Fitting a minibinder to an AraC-type sugar-binding domain

A protein surface built from β-strands poses two chemical problems at once. Exposed backbone needs hydrogen-bond partners in the right geometry, while greasy side chains need cover from water. A binder has to supply both and still fold. Our target, an AraC-type arabinose-binding/dimerisation domain-containing protein from a Verrucomicrobiota bacterium, offers such a site, mostly strands and loops. All structures and binding effects here are computed, and none is measured.

The target sequence, possibly one domain of the protein: MHVRKHGHTANETHTIIQGTAVLACDGKRAEIGPGGFNFMPAKMVHEAWLTVDSLTFITVDAAWDVNWVEGPPTQADLTK

The starting 66-residue minibinder: SELEAARRRLLEVSARMREFGMPLSEEDFAVIRRAAEAMLRDGLSSVEVRGITLSTHRAGDPNPHF

Predicted structure:
């Protein structure tokens, strides 16, 4: 699954419970497996690729929003 | 099991959230951790507790929470 470039108004944490996530942010890229943790500051644009078996726990410290850079995921993004 | 693996990972979440400057008490982190475990157990996608929105995301869910 491909999560297109986006940001949030709030600060965000990701904790990988199962599967693998590739996160790209600020010109850097990281592959994160189970137990992996990531912090995304407010308004920081990021992009992700998730394995089909992935489960991620997410926290945000204000009201949830998503500000897509190039529009929301297509059906192909959600199934690959 | 998937839930058992999630419980093990969630034991570390409170320390990591504090490390990154979310100024919550240890009691607050414990509440957040228990809420997250309940979400995973019950299949809930989102819940709000102590001013923090908690969510889970599975691949194929059209509502990405990243």
């Amino acid at each position: 699954m491909h999560v297109r470039k986006h940001g949030h108004t709030a600060n965000e944490t990701h904790t990988i419970i199962q599967g693998t996530a590739v996160l790209a942010c600020d010109g850097k890229r990281a592959e994160i497996g189970p137990g992996g943790f990531n912090f995304m500051p407010a308004k920081m644009v990021h992009e992700a690729w998730l394995t089909v078996d992935s489960l991620t726990f997410i926290t945000v410290d204000a009201a949830w929003d998503v500000n897509w850079v190039e529009g929301p995921p297509t059906q192909a993004d959600l199934t690959k | 099991s998937e839930l058992e693996a999630a419980r093990r990972r969630l034991l570390e979440v409170s320390a990591r959230m504090r490390e990154f400057g979310m100024p919550l008490s240890e009691e607050d982190f414990a509440v957040i951790r228990r809420a997250a475990e309940a979400m995973l157990r019950d299949g809930l996608s989102s819940v709000e507790v102590r001013g923090i929105t908690l969510s889970t995301h599975r691949a194929g869910d059209p509502n990405p929470h990243f």

Each round mutates the binder and compares the result with the reference, the best design so far. The first reference is the starting design, which the prediction cannot place on the target with confidence.

Q: What is the verdict on R to Q at position 16: a help, a hindrance or neither for predicted binding?

A: Neither, really. The mutation removes a positive charge from the binder's first helix, but the binder has no reliable placement before or after, so there are no contacts to compare. R16 stays.

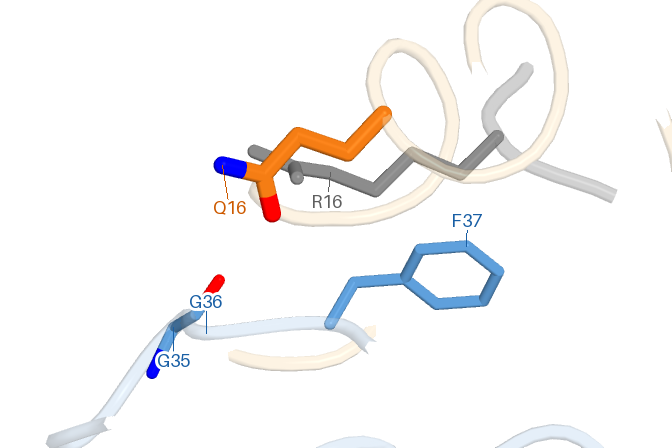
R to Q at position 16 with target G35, G36 and F37; close-ups show the old side chain in gray, the new in orange and target residues in blue. Each close-up shows one of several predicted models, with close polar atoms joined by dashes; only those that persist from model to model count as bonds in the text.

Q: Which direction does predicted binding move with F to N at position 66?

A: Nowhere; it stays about flat. Trading the binder's terminal aromatic ring for a small polar amide leaves the placement uncertain, and the reference is unchanged.

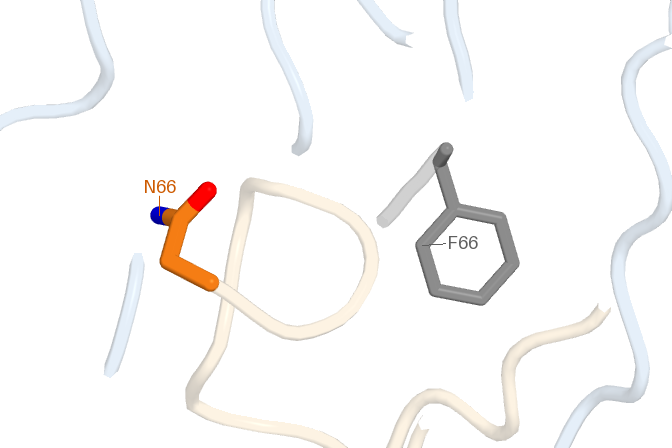
F to N at position 66, with the old binder overlaid on the new pose and no target residue close enough to draw.

Q: What would you expect from H to F at position 57?

A: Expect much stronger binding. The binder now takes a definite position. F57, in its third strand, sits against target M1, L50 and I58, and its backbone hydrogen-bonds with target T56. A nonpolar ring probably suits these greasy neighbors better than polar histidine, and may anchor the strand pairing. This becomes the reference.

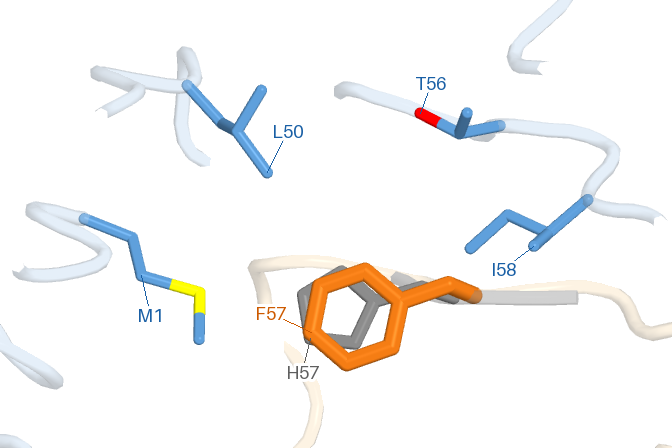
H to F at position 57, with target M1, L50, T56 and I58.

Q: R to V at position 33, A to V at 36 and L to Y at 54: keep or toss?

A: Toss; predicted binding worsens sharply, and the placement becomes uncertain. In the reference's second helix, R33 grazes target I17 and A36 fits against target I17 and F57. On the binder's strand, L54 covers target F57 and T59. Extra bulk at 36 or 54 could crowd this patch, though no mutation is isolated.

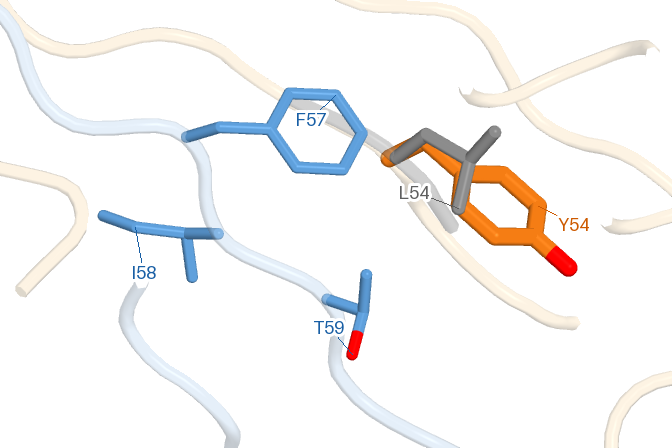
L to Y at position 54, with target F57, I58 and T59.

Q: With P to Y at position 23, R to E at 33 and F to L at 66, does the binder still hold on as well?

A: No, it is predicted to hold far less well, with no dependable pose. Binder P23 lightly touches target G35 and G36 in the reference, and F66 lies among target M1, V3, W68, P73 and L78. The variant gives up proline's rigidity, reverses a charge near target I17 and loses the terminal ring. Any of these could matter.

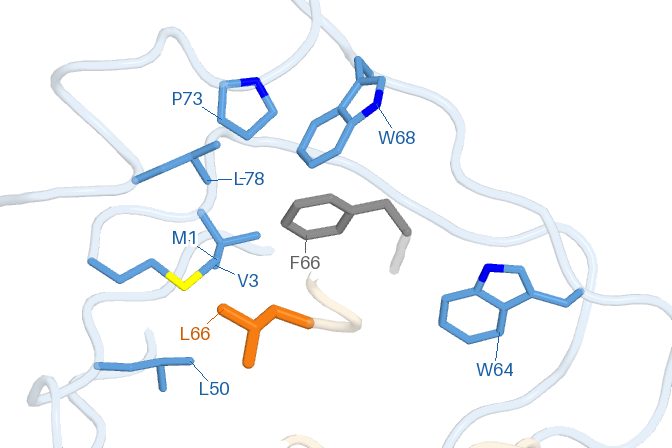
F to L at position 66, overlaid on the earlier pose, with target M1, V3, L50, W64, W68, P73 and L78.

Q: Are M to F at position 17, F to M at 20 and P to Y at 64 a help, a hindrance or neither?

A: A large predicted hindrance, leaving no trustworthy placement. All three are binder loop residues. In the reference, M17 touches target F37 and F39, F20 nestles among residues including target L23, C25 and M40, and P64 meets target M1 and L78. The replacements are still largely hydrophobic, which suggests that shape matters too.

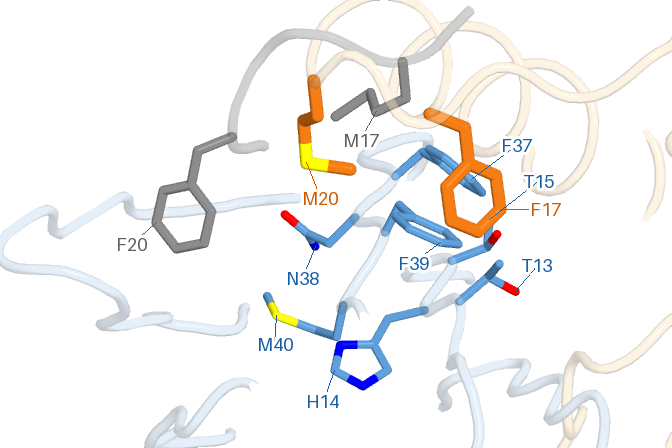
F to M at position 20 and M to F at 17, overlaid on the earlier pose, with target residues including F37, N38, F39 and M40.

Q: Which way does predicted binding go with T to V at position 56?

A: Steeply downward. Binder T56, in the third strand, only brushes target L55, T56 and F57. Valine swaps its hydroxyl for a methyl at nearly the same size, yet the pose becomes unreliable. Such light contacts do not explain the drop.

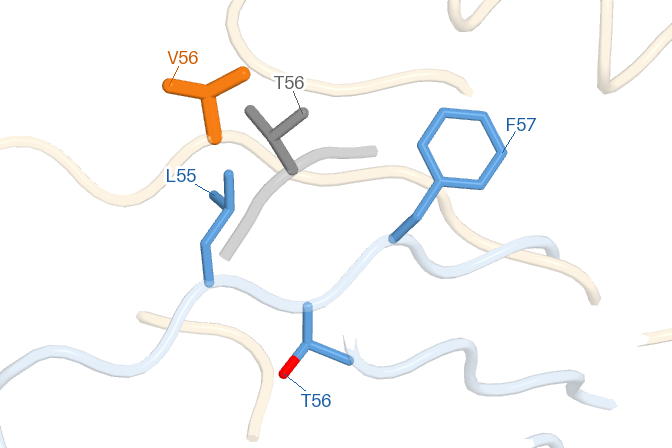
T to V at position 56, overlaid on the earlier pose, with target L55, T56 and F57.

Q: What would you expect from L to M at position 24, F to W at 29 and R to A at 33?

A: Expect much weaker binding, in a shifted pose. Binder L24 gives up its backbone hydrogen bond with target G35 and its contact with target F37. Where F29 rests against target I17, P34 and G35, W29 meets target T59 instead, and A33 has no lasting contact. The larger ring may not fit the old spot, but it is not tested alone.

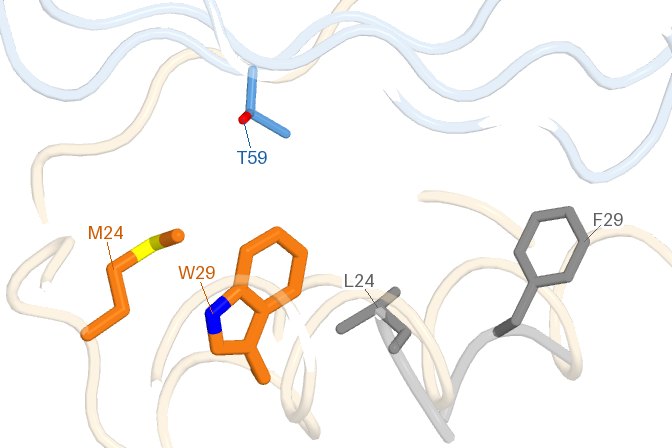
F to W at position 29 and L to M at 24, with the old binder overlaid on the new pose and target T59 drawn.

Q: A to S at position 30: keep or toss?

A: Toss; predicted binding is far worse. Neither residue makes a lasting target contact, yet the pose shifts, and binder A6, L10 and S14 leave target F57, F37 and F39, respectively. Serine favors helices less than alanine, so it might unsettle the second helix, but the contacts give no direct cause.

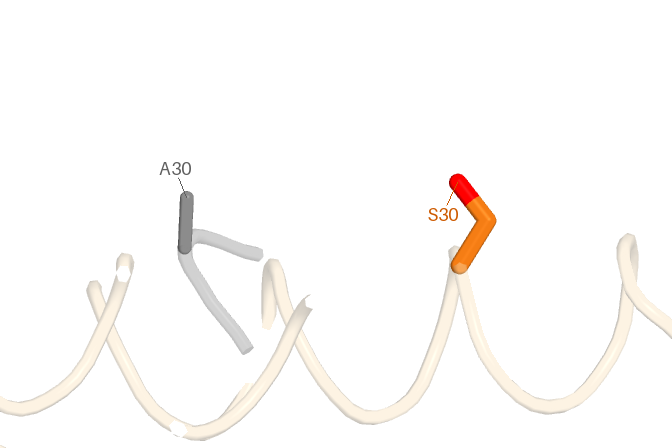
A to S at position 30, with the old binder overlaid on the new pose and no target residue close enough to draw.

Q: Does the variant with V to I at position 13 hold on as well?

A: Yes, about as well, by prediction. Both side chains reach from the first helix to target F37, which seems to tolerate the extra carbon. Binder R18 picks up contact with target F39, to no clear benefit. The reference keeps V13.

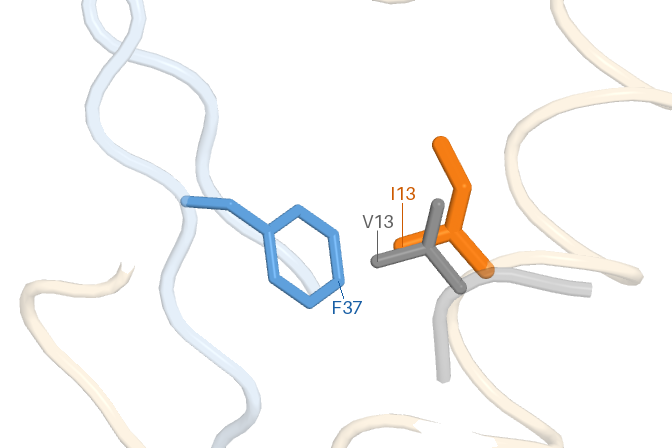
V to I at position 13, with target F37.

Q: What is the verdict on V to I at position 13, T to V at 56 and G to T at 60 together?

A: A predicted help, and the new reference. I13 still meets target F37, while V56 now rests firmly against target L55. In the binder's last loop, T60 only grazes target V52, where glycine made a backbone hydrogen bond. Elsewhere, binder R18 contacts target F39 and binder E19 gains a backbone hydrogen bond with it.

Alone, I13 is neutral and V56 very harmful in the predictions. It is tempting to credit T60, but it is never tried alone, so the gain belongs to the combination.

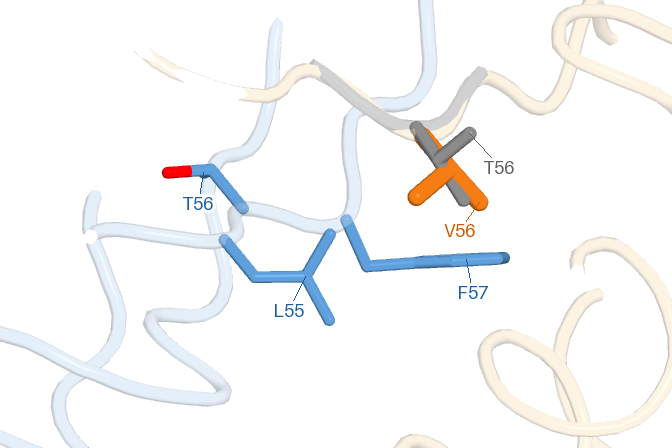
T to V at position 56, with target L55, T56 and F57.

Q: Which direction does predicted binding move with S to V at position 55?

A: Downward. The binder's backbone hydrogen bond with target I58 survives, and valine adds no contact of its own. Amid other rearrangements, binder F29 loses target T15 and binder R33 loses target I17. Valine generally suits strands, but here it may nudge the second helix out of place. S55 stays.

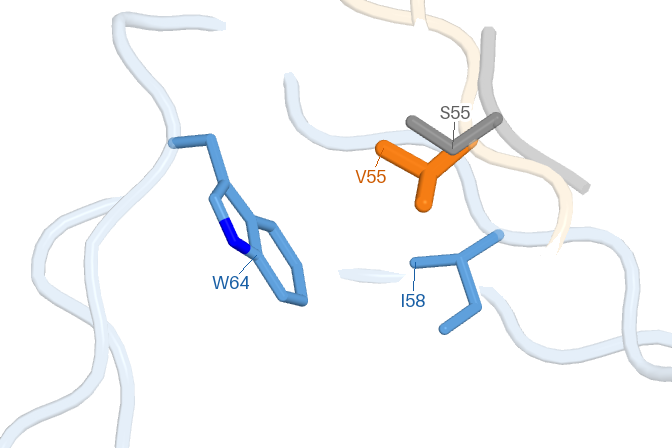
S to V at position 55, with target I58 and W64.

Q: What would you expect from R to E at position 33, G to K at 51 and V to T at 56?

A: Expect far weaker binding, with no secure placement. In the reference, R33 leans on target I17, V56 covers target L55, and the loop residue G51 skims target V60, D61 and A62. Lysine might seem a good partner for that aspartate, but the loop may need glycine's flexibility. The three effects cannot be separated.

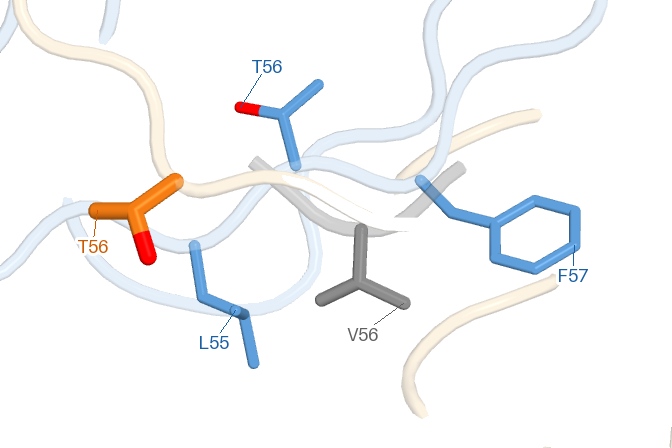
V to T at position 56, overlaid on the earlier pose, with target L55, T56 and F57.

Q: V to I at position 56: keep or toss?

A: Toss; predicted binding falls a long way. Isoleucine still touches target L55, but binder R18 and E19 lose their hold on target F39, and binder A6 leaves target F57. The extra carbon may disturb the wider fit. Given the earlier valine results, this position seems sensitive to both size and context.

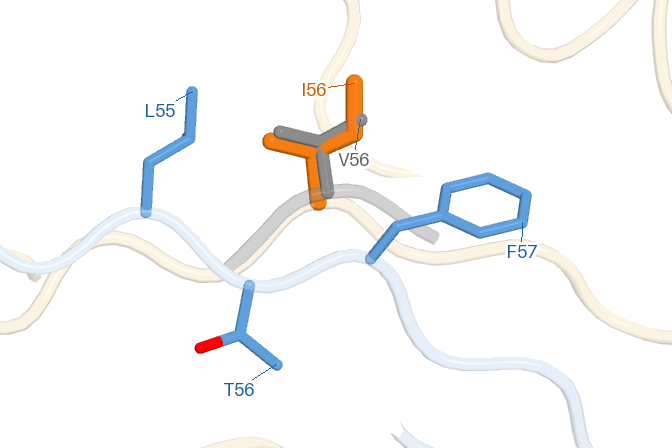
V to I at position 56, with target L55, T56 and F57.

Q: With G to F at position 51, L to K at 54 and F to W at 66, does the binder hold on as well?

A: No, far less well in the prediction, which can no longer place it reliably. In the current reference, binder F66 tucks among target H14, I16, A21, A48, L50 and T56, with hydrogen bonds from its backbone to target H6 and H46. Tryptophan may be too large for this pocket. But the variant also puts a ring in place of glycine and a charge where L54 covers target F57, so the cause stays open.

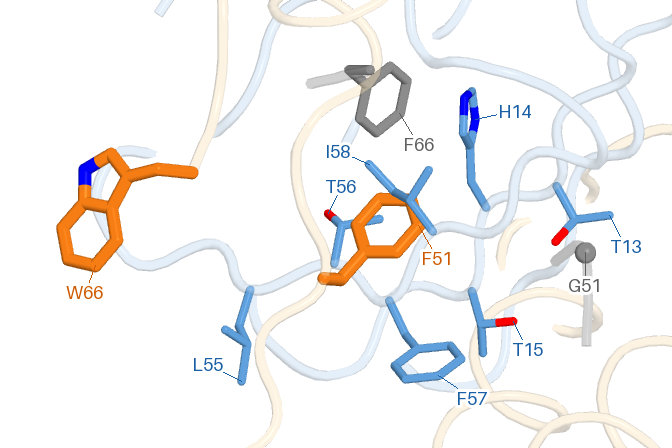
F to W at position 66 and G to F at 51, overlaid on the earlier pose, with target T13 to T15 and L55 to I58.

Q: Are R to K at position 33, S to Y at 55 and A to S at 59 a help, a hindrance or neither?

A: A predicted hindrance. K33 keeps the contact with target I17, and Y55 adds packing against target I58 and W64. In the last loop, S59 trades packing with target V52 for new hydrogen bonds to the backbone of target T51, V52 and S54. Yet binder E19 loses its bond with target F39, binder L40 leaves target L55, and binder T53 loses packing with target V60. Those losses may outweigh the local gains.

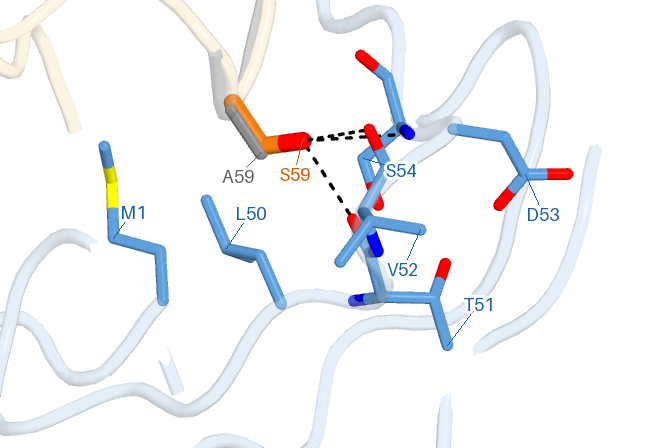
A to S at position 59, with target M1, L50, T51, V52, D53 and S54.

Q: Which way does predicted binding go with A to F at position 59?

A: Downward. Alanine fits against target L50 and V52, with a backbone hydrogen bond to target S54. Phenylalanine keeps L50 and reaches target M1 and V3, but loses both V52 and the bond. The ring probably costs the loop its close backbone approach. A59 stays.

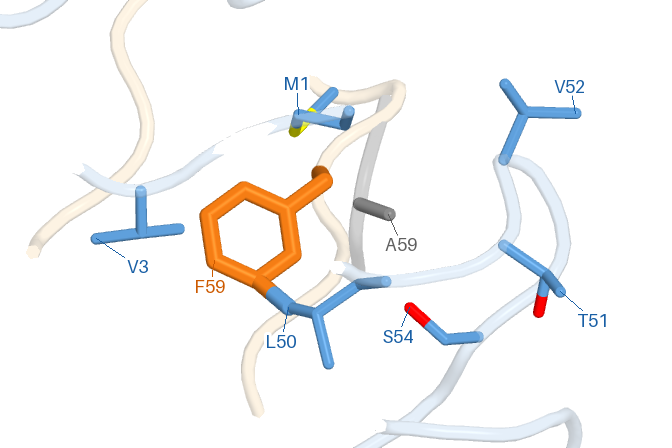
A to F at position 59, with target M1, V3, L50, T51, V52 and S54.

Q: What would you expect from E to N at position 19, R to L at 33 and A to W at 35?

A: Expect much weaker binding. None of the new residues keeps a lasting target contact. Position 19 loses its backbone hydrogen bond with target F39, 33 leaves target I17, and 35 leaves target F57. Tryptophan may not fit where alanine sits snugly, though the other mutations could contribute. The reference stands.

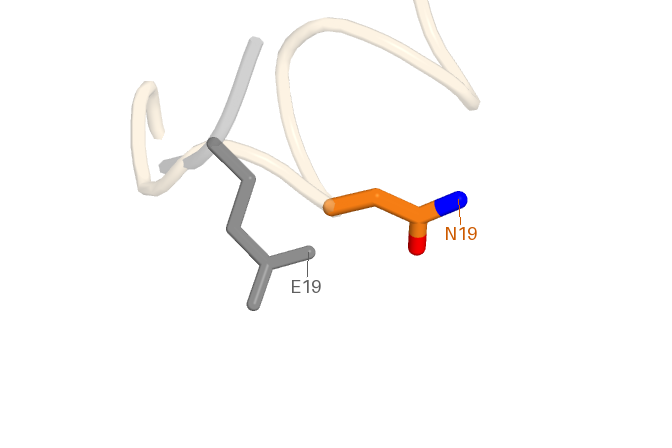
E to N at position 19, with the old binder overlaid on the new pose and no target residue close enough to draw.

The best design overall carries H to F at position 57, V to I at 13, T to V at 56 and G to T at 60. It has a confidently modelled interface and far better predicted binding than the start.

Its sequence: SELEAARRRLLEISARMREFGMPLSEEDFAVIRRAAEAMLRDGLSSVEVRGITLSVFRATDPNPHF

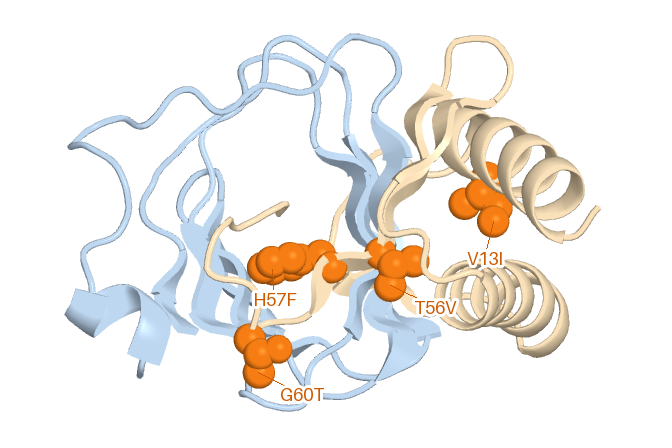
The final complex, with the target in pale blue, the binder in pale orange and side chains that differ from the start as orange spheres.

So what does this target want? The predictions favor backbone pairing along two stretches. Binder T53, S55, F57 and A59 pair with target V60, I58, T56 and S54, while binder E19, G21, M22 and L24 pair with target F39, F37 and G35. Around these bonds they favor well-fitted nonpolar side chains, most clearly phenylalanine at binder position 57, against target M1 and L50. Binder L10, I13 and M17 cover target F37, L54 covers target F57, and the rings of F20, F29 and F66 make broad contacts, although their separate contributions to this interface are untested.

The predictions also favor restraint: alanine at binder positions 30 and 59, serine at 55, and valine at 56 when accompanied by I13 and T60. Added bulk at 55, 56 or 59 fares worse, as do the combinations that enlarge A35, A36 or G51 or replace R33. Above all, they argue against gaining a local contact at the cost of backbone hydrogen bonds or packing elsewhere.